User: The target is Cmr5, a protein associated with the CRISPR type III-B/RAMP module, from Ignavibacteria.

Target sequence: MNKKVNQQIPKALEAIKTSKMANDDNIVDKEFKGYIASMGASIIQSGLIATLAFYSNEQSQAKKRLNLLRAIMLLIDSTSDKELLNYVLSNTNNGTNKIEIDKFEKNISTSLVALKLALRTFKQKEL

Starting minibinder, 72 residues: DDDLEKIFLRLMNRFRDLLKKIQKASNEGDKDDVKSLVKQFKQLLDEAEKVQDKMGEEDEEDELLRKAAKKS

Modelled complex:
Amino acid sequence: MNKKVNQQIPKALEAIKTSKMANDDNIVDKEFKGYIASMGASIIQSGLIATLAFYSNEQSQAKKRLNLLRAIMLLIDSTSDKELLNYVLSNTNNGTNKIEIDKFEKNISTSLVALKLALRTFKQKEL
Amino acid sequence: DDDLEKIFLRLMNRFRDLLKKIQKASNEGDKDDVKSLVKQFKQLLDEAEKVQDKMGEEDEEDELLRKAAKKS
């Protein structure tokens, strides 16, 4: 297991609660496992900015993708109140700084693995 | 094949390409093209979200079947 991922797991447990991925009873909706896996695949295939733009849709009825973005933001920089897409854009010259984009891709990927592992400790919402 | 993940990832590729087209049209000042592309963007966003949410429903059904098989 990656050492950097192991250091993130305790923070990921708190991020799942703080972001509202888990409800007050520590139950998570079924979609989050798929959202995490799909985000990782989409970052690789379609790139970071397009993927974050898709997940940032505030007009989505479920808002669950936004909760996942908040959890990732807490792992990347818990002191920031920015949305993850805006945070990445402001720190990458609107996505044109490839070196900084690569750093964010690696850090977000590490956060996604930590969230995936931490999510397994929560109860899933039943049908 | 009808794998929902493959369909979602193809939609995300189209989403990425459409974002590039919108940026280019915006930089060129082609306001009519921007409006047309933004309409396509909203349609693609809705389609991709529906596919992704359906993936979650299928995963839950697979988990229930797995639990049922484990009880046997």

What is the site like?

Expert: It is mostly helical. The target offers aromatic Y35, F54 and Y55, small A41, A50 and A53, and polar groups including Q45, S46 and R65. Two binder helices lie against it. All structures and binding outcomes here are computed, and none is measured.

User: The first round mutates the binder with F15H, M55S and G56D. F15, in helix 1, rests against target A50, A53 and F54. In helix 2, M55 grazes target S38 and G56 has no stable contact. How is the variant predicted to fare?

Expert: Far worse, with no reliable bound arrangement. A polar histidine may suit that nonpolar patch poorly, though the three effects cannot be separated. The starting design remains the template, the best so far, on which each round builds.

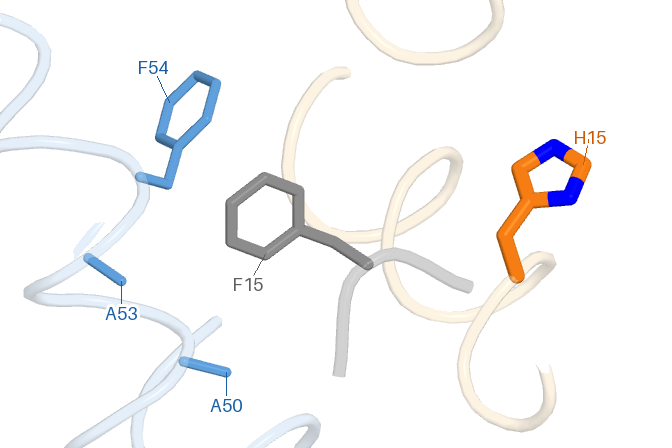
F15H, overlaid on the earlier pose, with the old side chain gray, the new one orange and target A50, A53 and F54 blue. The close-ups each come from a single predicted structure, whose polar contacts are dashed; the description keeps to bonds found in a majority of the models.

User: Next come F15Y, D53F and M55I. Binder D53 hydrogen-bonds to target Y35 and forms a salt bridge with target R65. Is predicted binding diminished?

Expert: Yes, greatly, and the binder cannot be placed with confidence. Burying tyrosine's hydroxyl could be costly, but either accompanying mutation could contribute.

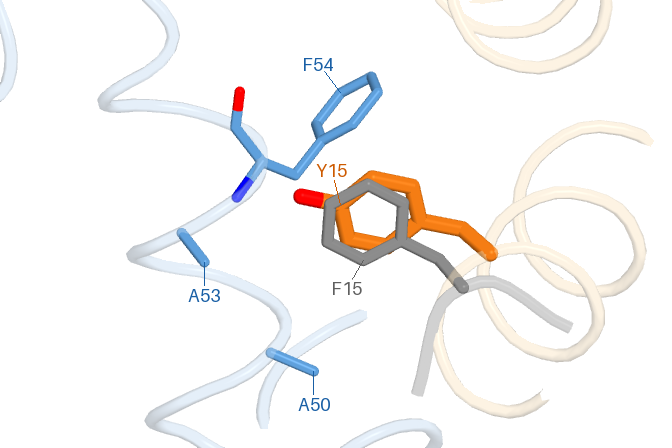
F15Y beside target A50, A53 and F54.

User: F41, in binder helix 2, has no steady target contact. Does F41A improve modelled binding?

Expert: Yes, predicted binding goes up, and F41A enters the template. Alanine has no steady contact either, so the contacts do not explain the gain.

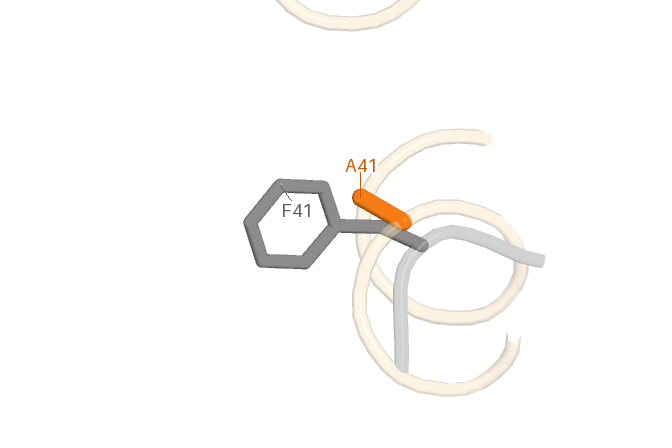
F41A, with no target residue close enough to draw.

User: Binder A48, in helix 2, touches target F54. Is A48L a predicted gain or loss?

Expert: Seemingly a gain, and it is carried forward. Leucine still meets target F54 and binder M12 now reaches target A50, although binder D53 loses its hydrogen bond to target Y35. The larger nonpolar side chain probably fills the space beside the ring better.

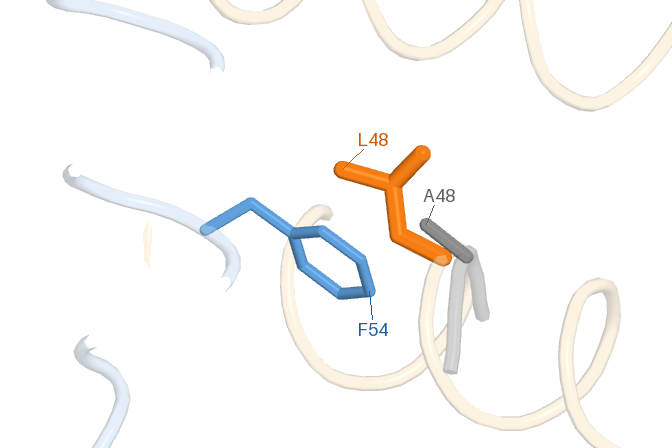
A48L beside target F54.

User: Binder K35, in helix 2, has no lasting target contact. Is K35S expected to keep, gain or lose binding?

Expert: Likely to keep it. Serine also stays out of the interface, which may be why little changes. The template retains lysine.

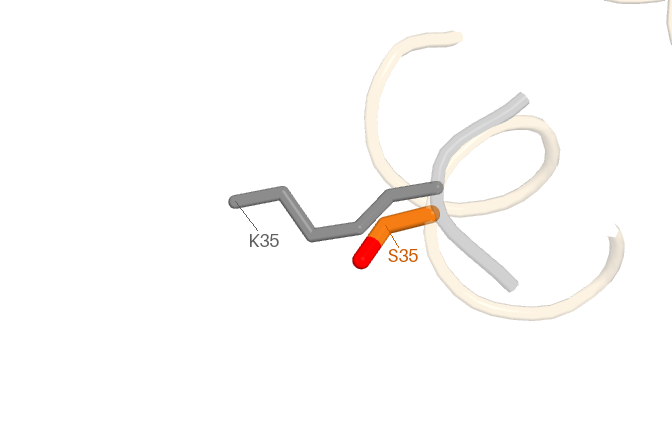
K35S, with no target residue near enough to show.

User: Binder F8, in helix 1, leans on target F54. Does F8L cost any predicted binding?

Expert: Yes, a great deal, and no convincing complex emerges. Leucine is nonpolar but smaller and lacks a flat ring, so it may cover the target's phenylalanine less well.

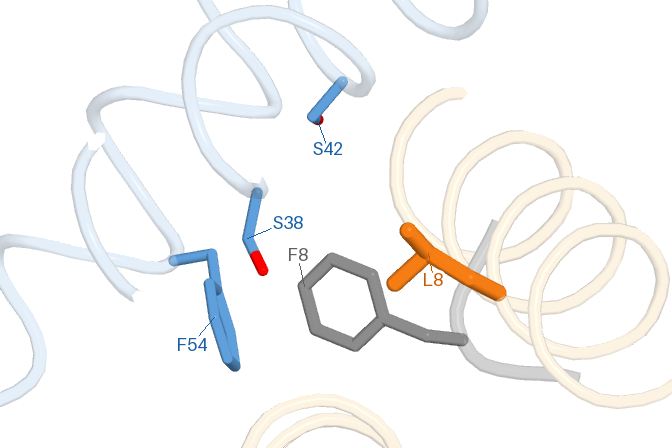
F8L with target S38, S42 and F54.

User: Now F8L comes with L45N and L48V. All three template residues touch target F54, and L45, in helix 2, also meets target N57. How does the prediction compare?

Expert: It fares far worse, again without a dependable placement. F8L is damaging enough alone, so the effects of a polar residue at 45 and a shorter one at 48 remain unknown.

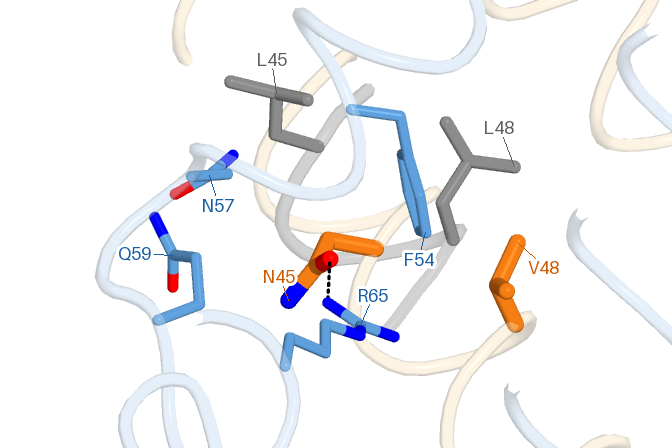
L45N and L48V with target F54, N57, Q59 and R65.

User: Consider M12I, D53A and L64K. In helix 1, M12 contacts target A50 and F54. In helix 2, D53 pairs with target R65 and L64 touches target L127. Is computed binding diminished?

Expert: Yes, sharply. I12 touches target S46 and F54, while the new alanine and lysine have no steady partners. Binder E49 trades its salt bridge with target R65 for hydrogen bonds to the backbone of target Q61 and A62. Losing both bridges to that arginine may matter, as may the altered packing, but no mutation is isolated.

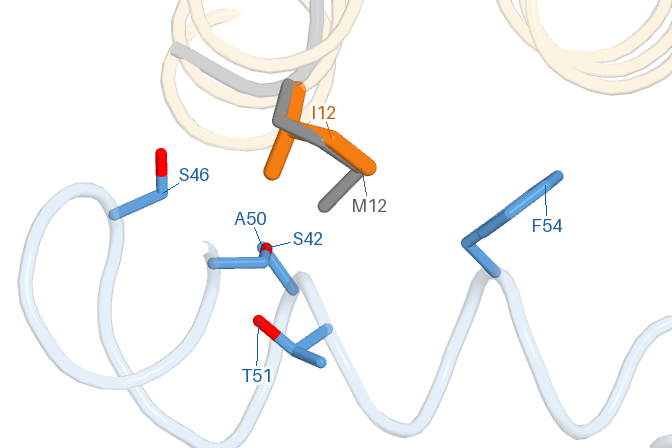
M12I with target S42, S46, A50, T51 and F54.

User: Binder Q52, in helix 2, lies against target Y35 and F54 and hydrogen-bonds to target Y55 and R65. Does Q52R bind better in the prediction?

Expert: No, it is predicted to bind far worse. Arginine keeps the packing but loses both hydrogen bonds. Binder L45 also leaves target N57, and binder D53 loses its salt bridge. Glutamine's amide can accept a hydrogen bond, whereas arginine's side chain only donates and probably repels target R65.

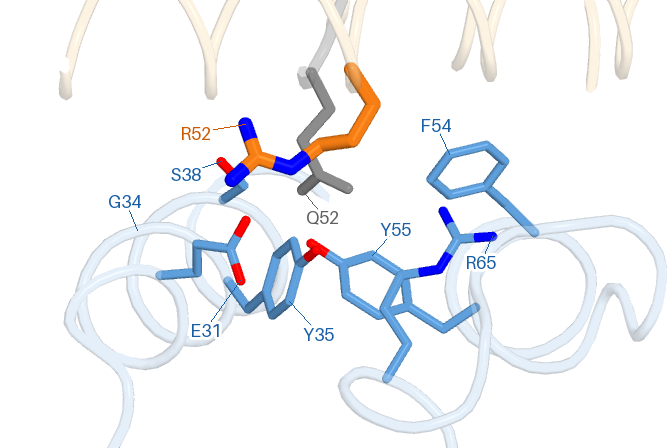
Q52R among target residues including Y35, F54, Y55 and R65.

User: Binder E49, in helix 2, hydrogen-bonds to target S60 and lies against target R65, forming a salt bridge. Is E49D a computed gain or loss?

Expert: Seemingly neither, so the template stands. The shorter acid keeps the hydrogen bond and the bridge, which apparently suffices. Binder D53 loses its own bridge and binder E60 leaves target L127, at no evident net cost.

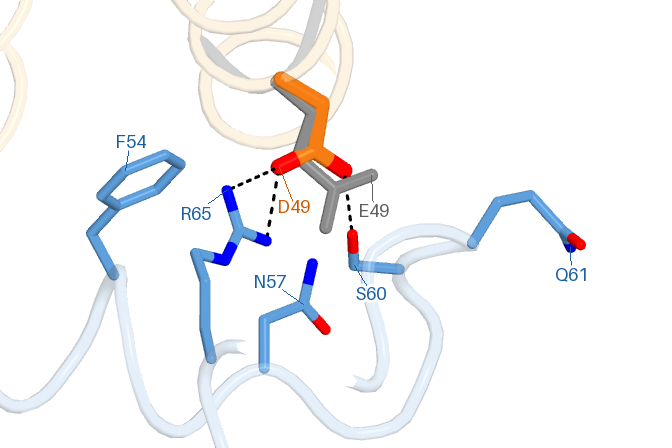
E49D with target F54, N57, S60, Q61 and R65.

User: What about R16G, L19G and M55F? In helix 1, R16 hydrogen-bonds to the backbone of target Q45 and touches target S46 and A50, and L19 meets that same alanine. M55 only brushes target S38. Should the variant keep, gain or lose binding?

Expert: It is expected to lose heavily, and no trustworthy pose appears. Glycines remove those side chains and tend to destabilize helices. Either effect could be responsible, as could the added ring at 55.

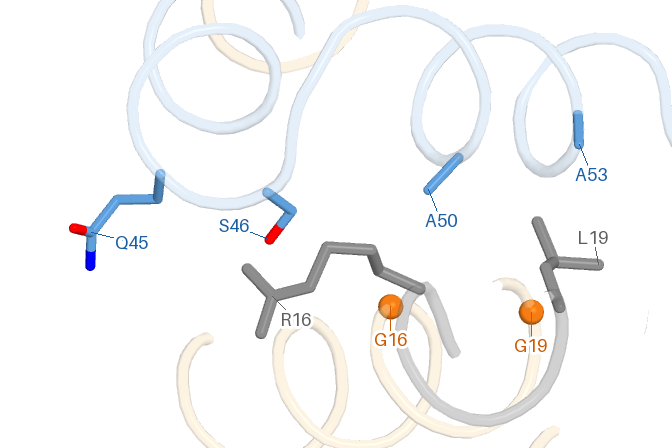
R16G and L19G, overlaid on the earlier pose, with target Q45, S46, A50 and A53.

User: Returning to binder F8, against target F54, does F8W cost anything?

Expert: No, predicted binding holds, and the template keeps phenylalanine. Tryptophan reaches target S38, S42, F54 and Y55, without benefit from the wider contact. Set beside F8L, this suggests the position needs an aromatic ring, with room for a larger one.

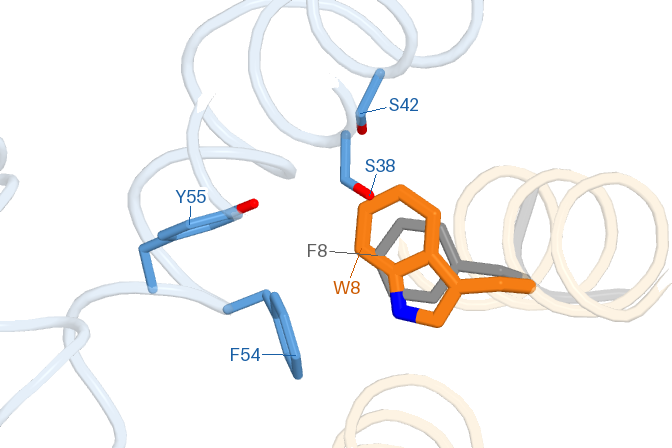
F8W with target S38, S42, F54 and Y55.

User: Take L19I, Q52L and L64D. L19 touches target A50, L64 touches target L127, and Q52 hydrogen-bonds to target Y55 and R65. Is modelled binding diminished?

Expert: Yes, severely, leaving the binder's position uncertain. Leucine cannot make glutamine's hydrogen bonds, which would fit the Q52R result, but the other mutations may share the blame.

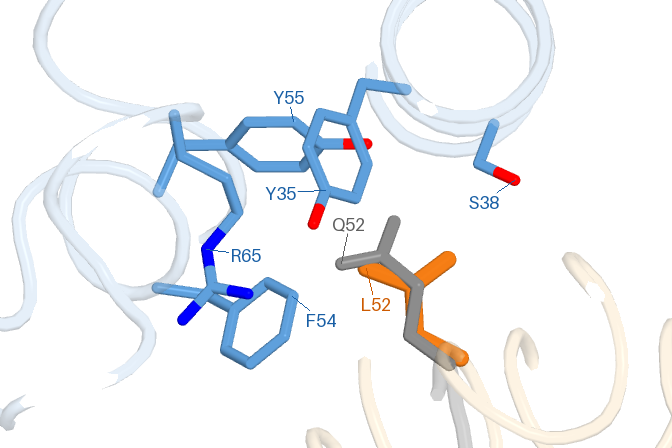
Q52L with target Y35, S38, F54, Y55 and R65.

User: Binder N13, in helix 1, has side-chain and backbone hydrogen bonds with target S46. Does N13H improve predicted binding?

Expert: No, it comes out worse. Only the backbone bond survives, while binder M12 picks up target T51. The bulkier ring probably cannot meet the serine as the small amide does.

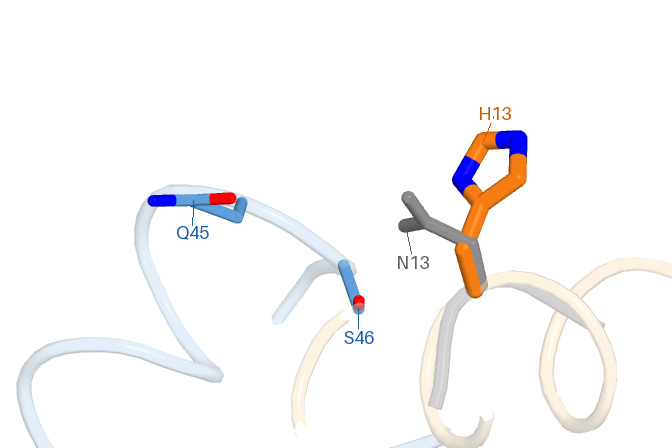
N13H beside target Q45 and S46.

User: Binder F15 spans target A50, A53 and F54. Is F15L alone a gain or a loss in the prediction?

Expert: Seemingly a large loss. Leucine keeps target F54 but misses both alanines, and new contacts elsewhere, such as binder F8 with target S38, do not compensate. The ring's breadth appears necessary to cover this patch.

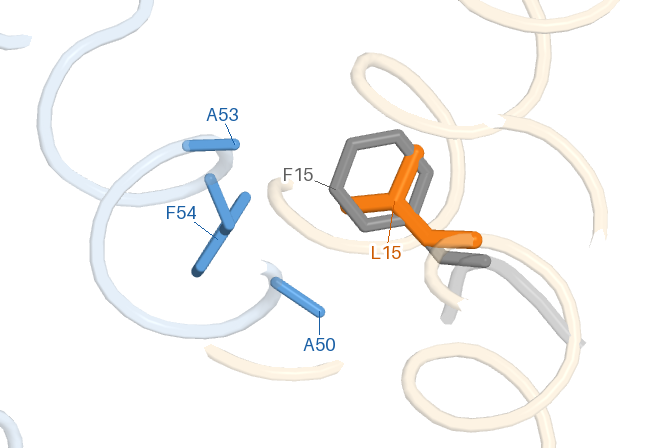
F15L beside target A50, A53 and F54.

User: This round combines L9F, E49D and D53A. L9, in helix 1, sits against target A41, S42 and Q45. Both acids pair with target R65, and E49 also bonds to target S60. Is binding expected to hold, rise or fall?

Expert: Likely to rise, and all three join the template. F9 meets the same residues, D49 keeps the hydrogen bond and salt bridge, and binder A53 has no steady contact. Binder N13 loses its backbone bond and binder E60 leaves target L127. A broader ring at 9 may pack better, and E49D alone is neutral, but neither L9F nor D53A is tested separately.

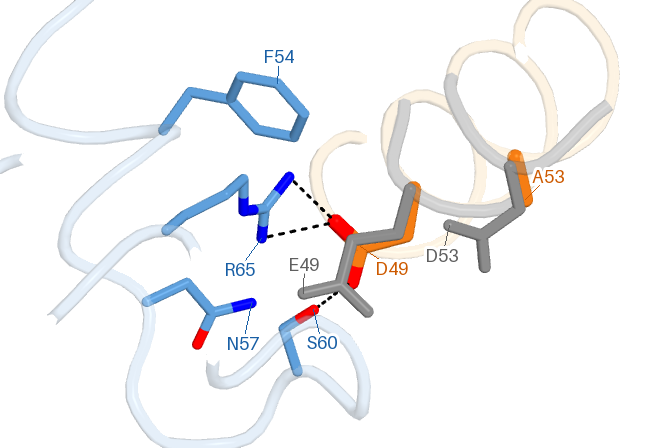
E49D and D53A with target F54, N57, S60 and R65.

User: Binder D2 sits in a loop without a stable target contact. Does D2A cost any computed binding?

Expert: No cost; it holds. Alanine finds no partner either, so the charge seems unimportant to the interface. The template is unchanged.

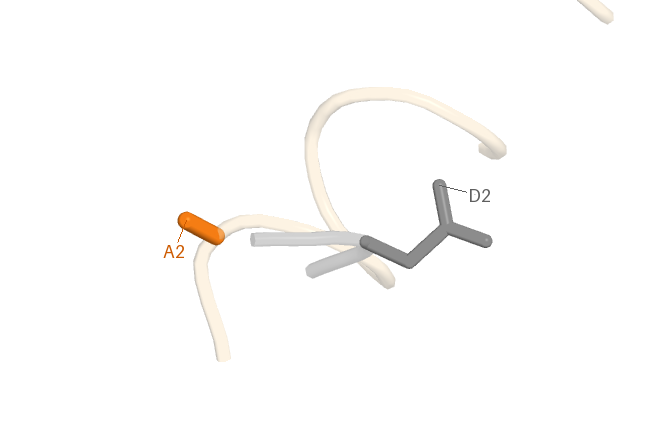
D2A, with the old binder overlaid on the new pose and no target residue close enough to draw.

User: Next are N13R, F15L and K70N. N13 bonds to target S46, F15 covers target A50, A53 and F54, and K70, in helix 2, has no steady partner. How is this variant predicted to fare against the template?

Expert: Far worse. R13 touches target S46 without a hydrogen bond, L15 reaches only target A50, and N70 stays unengaged. F15L is a likely contributor, given its effect alone, and the lost bond may add to it.

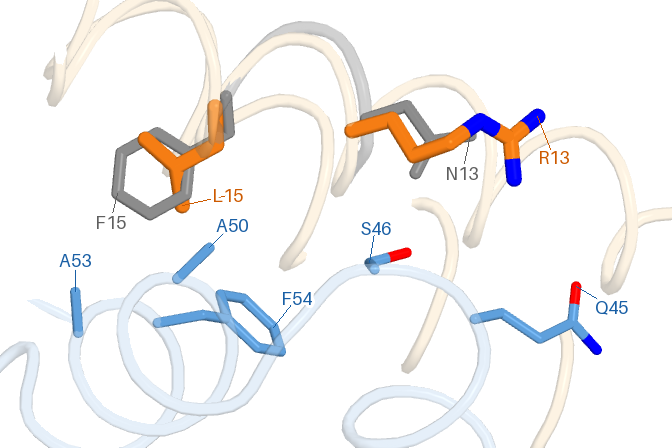
F15L and N13R with target Q45, S46, A50, A53 and F54.

User: Binder L65, in helix 2, makes no lasting target contact. Is predicted binding diminished by L65A?

Expert: No, it is about the same, plausibly because alanine is also outside the interface. The template keeps leucine.

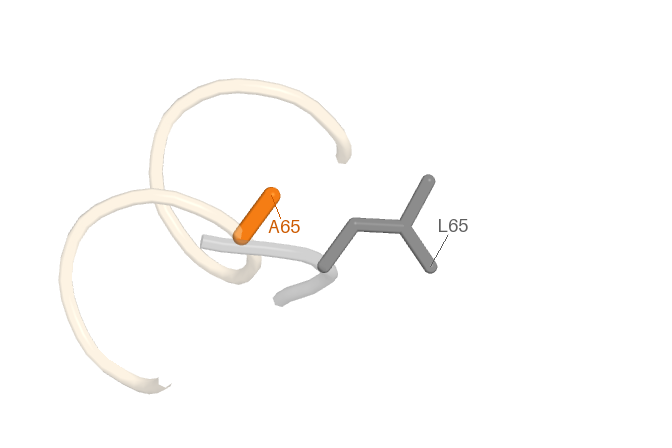
L65A, with no target residue near enough to show.

User: Which design is best overall?

Expert: The one carrying L9F, F41A, A48L, E49D and D53A, which is predicted to bind far better than the start, with a confidently modelled interface.

Its sequence: DDDLEKIFFRLMNRFRDLLKKIQKASNEGDKDDVKSLVKQAKQLLDELDKVQAKMGEEDEEDELLRKAAKKS

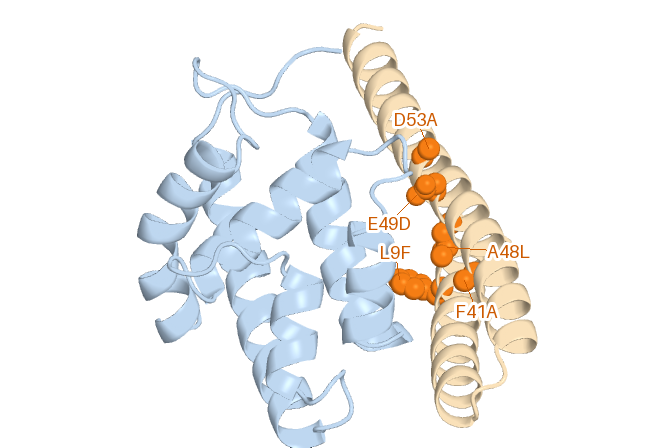
The final complex, with the target pale blue, the binder pale orange and side chains that differ from the start as orange spheres.

User: What does this target want from a binder?

Expert: The predictions favor a nonpolar cluster around target F54, built from binder F8, M12, F15, L45 and L48. Position 8 accepts phenylalanine or tryptophan, 48 prefers leucine to alanine, and 15 does best with phenylalanine, which also covers target A50 and A53. Binder R16 and L19 add packing at target A50, and binder F9 covers target A41, S42 and Q45. Alanine at binder position 41 helps for reasons the contacts do not reveal.

They also favor well-fitted polar groups: binder N13 for target S46, binder Q52 for target Y55 and R65, and either acid at binder position 49 for target S60 and R65. With that bridge intact, a second acid at 53 appears dispensable.

In the binder, the predictions argue against leucine at 8 or 15, histidine at 13 and arginine at 52. Polar rings at 15, glycines in helix 1 and leaving target R65 without a salt bridge also look risky, though that evidence comes only from combined mutations.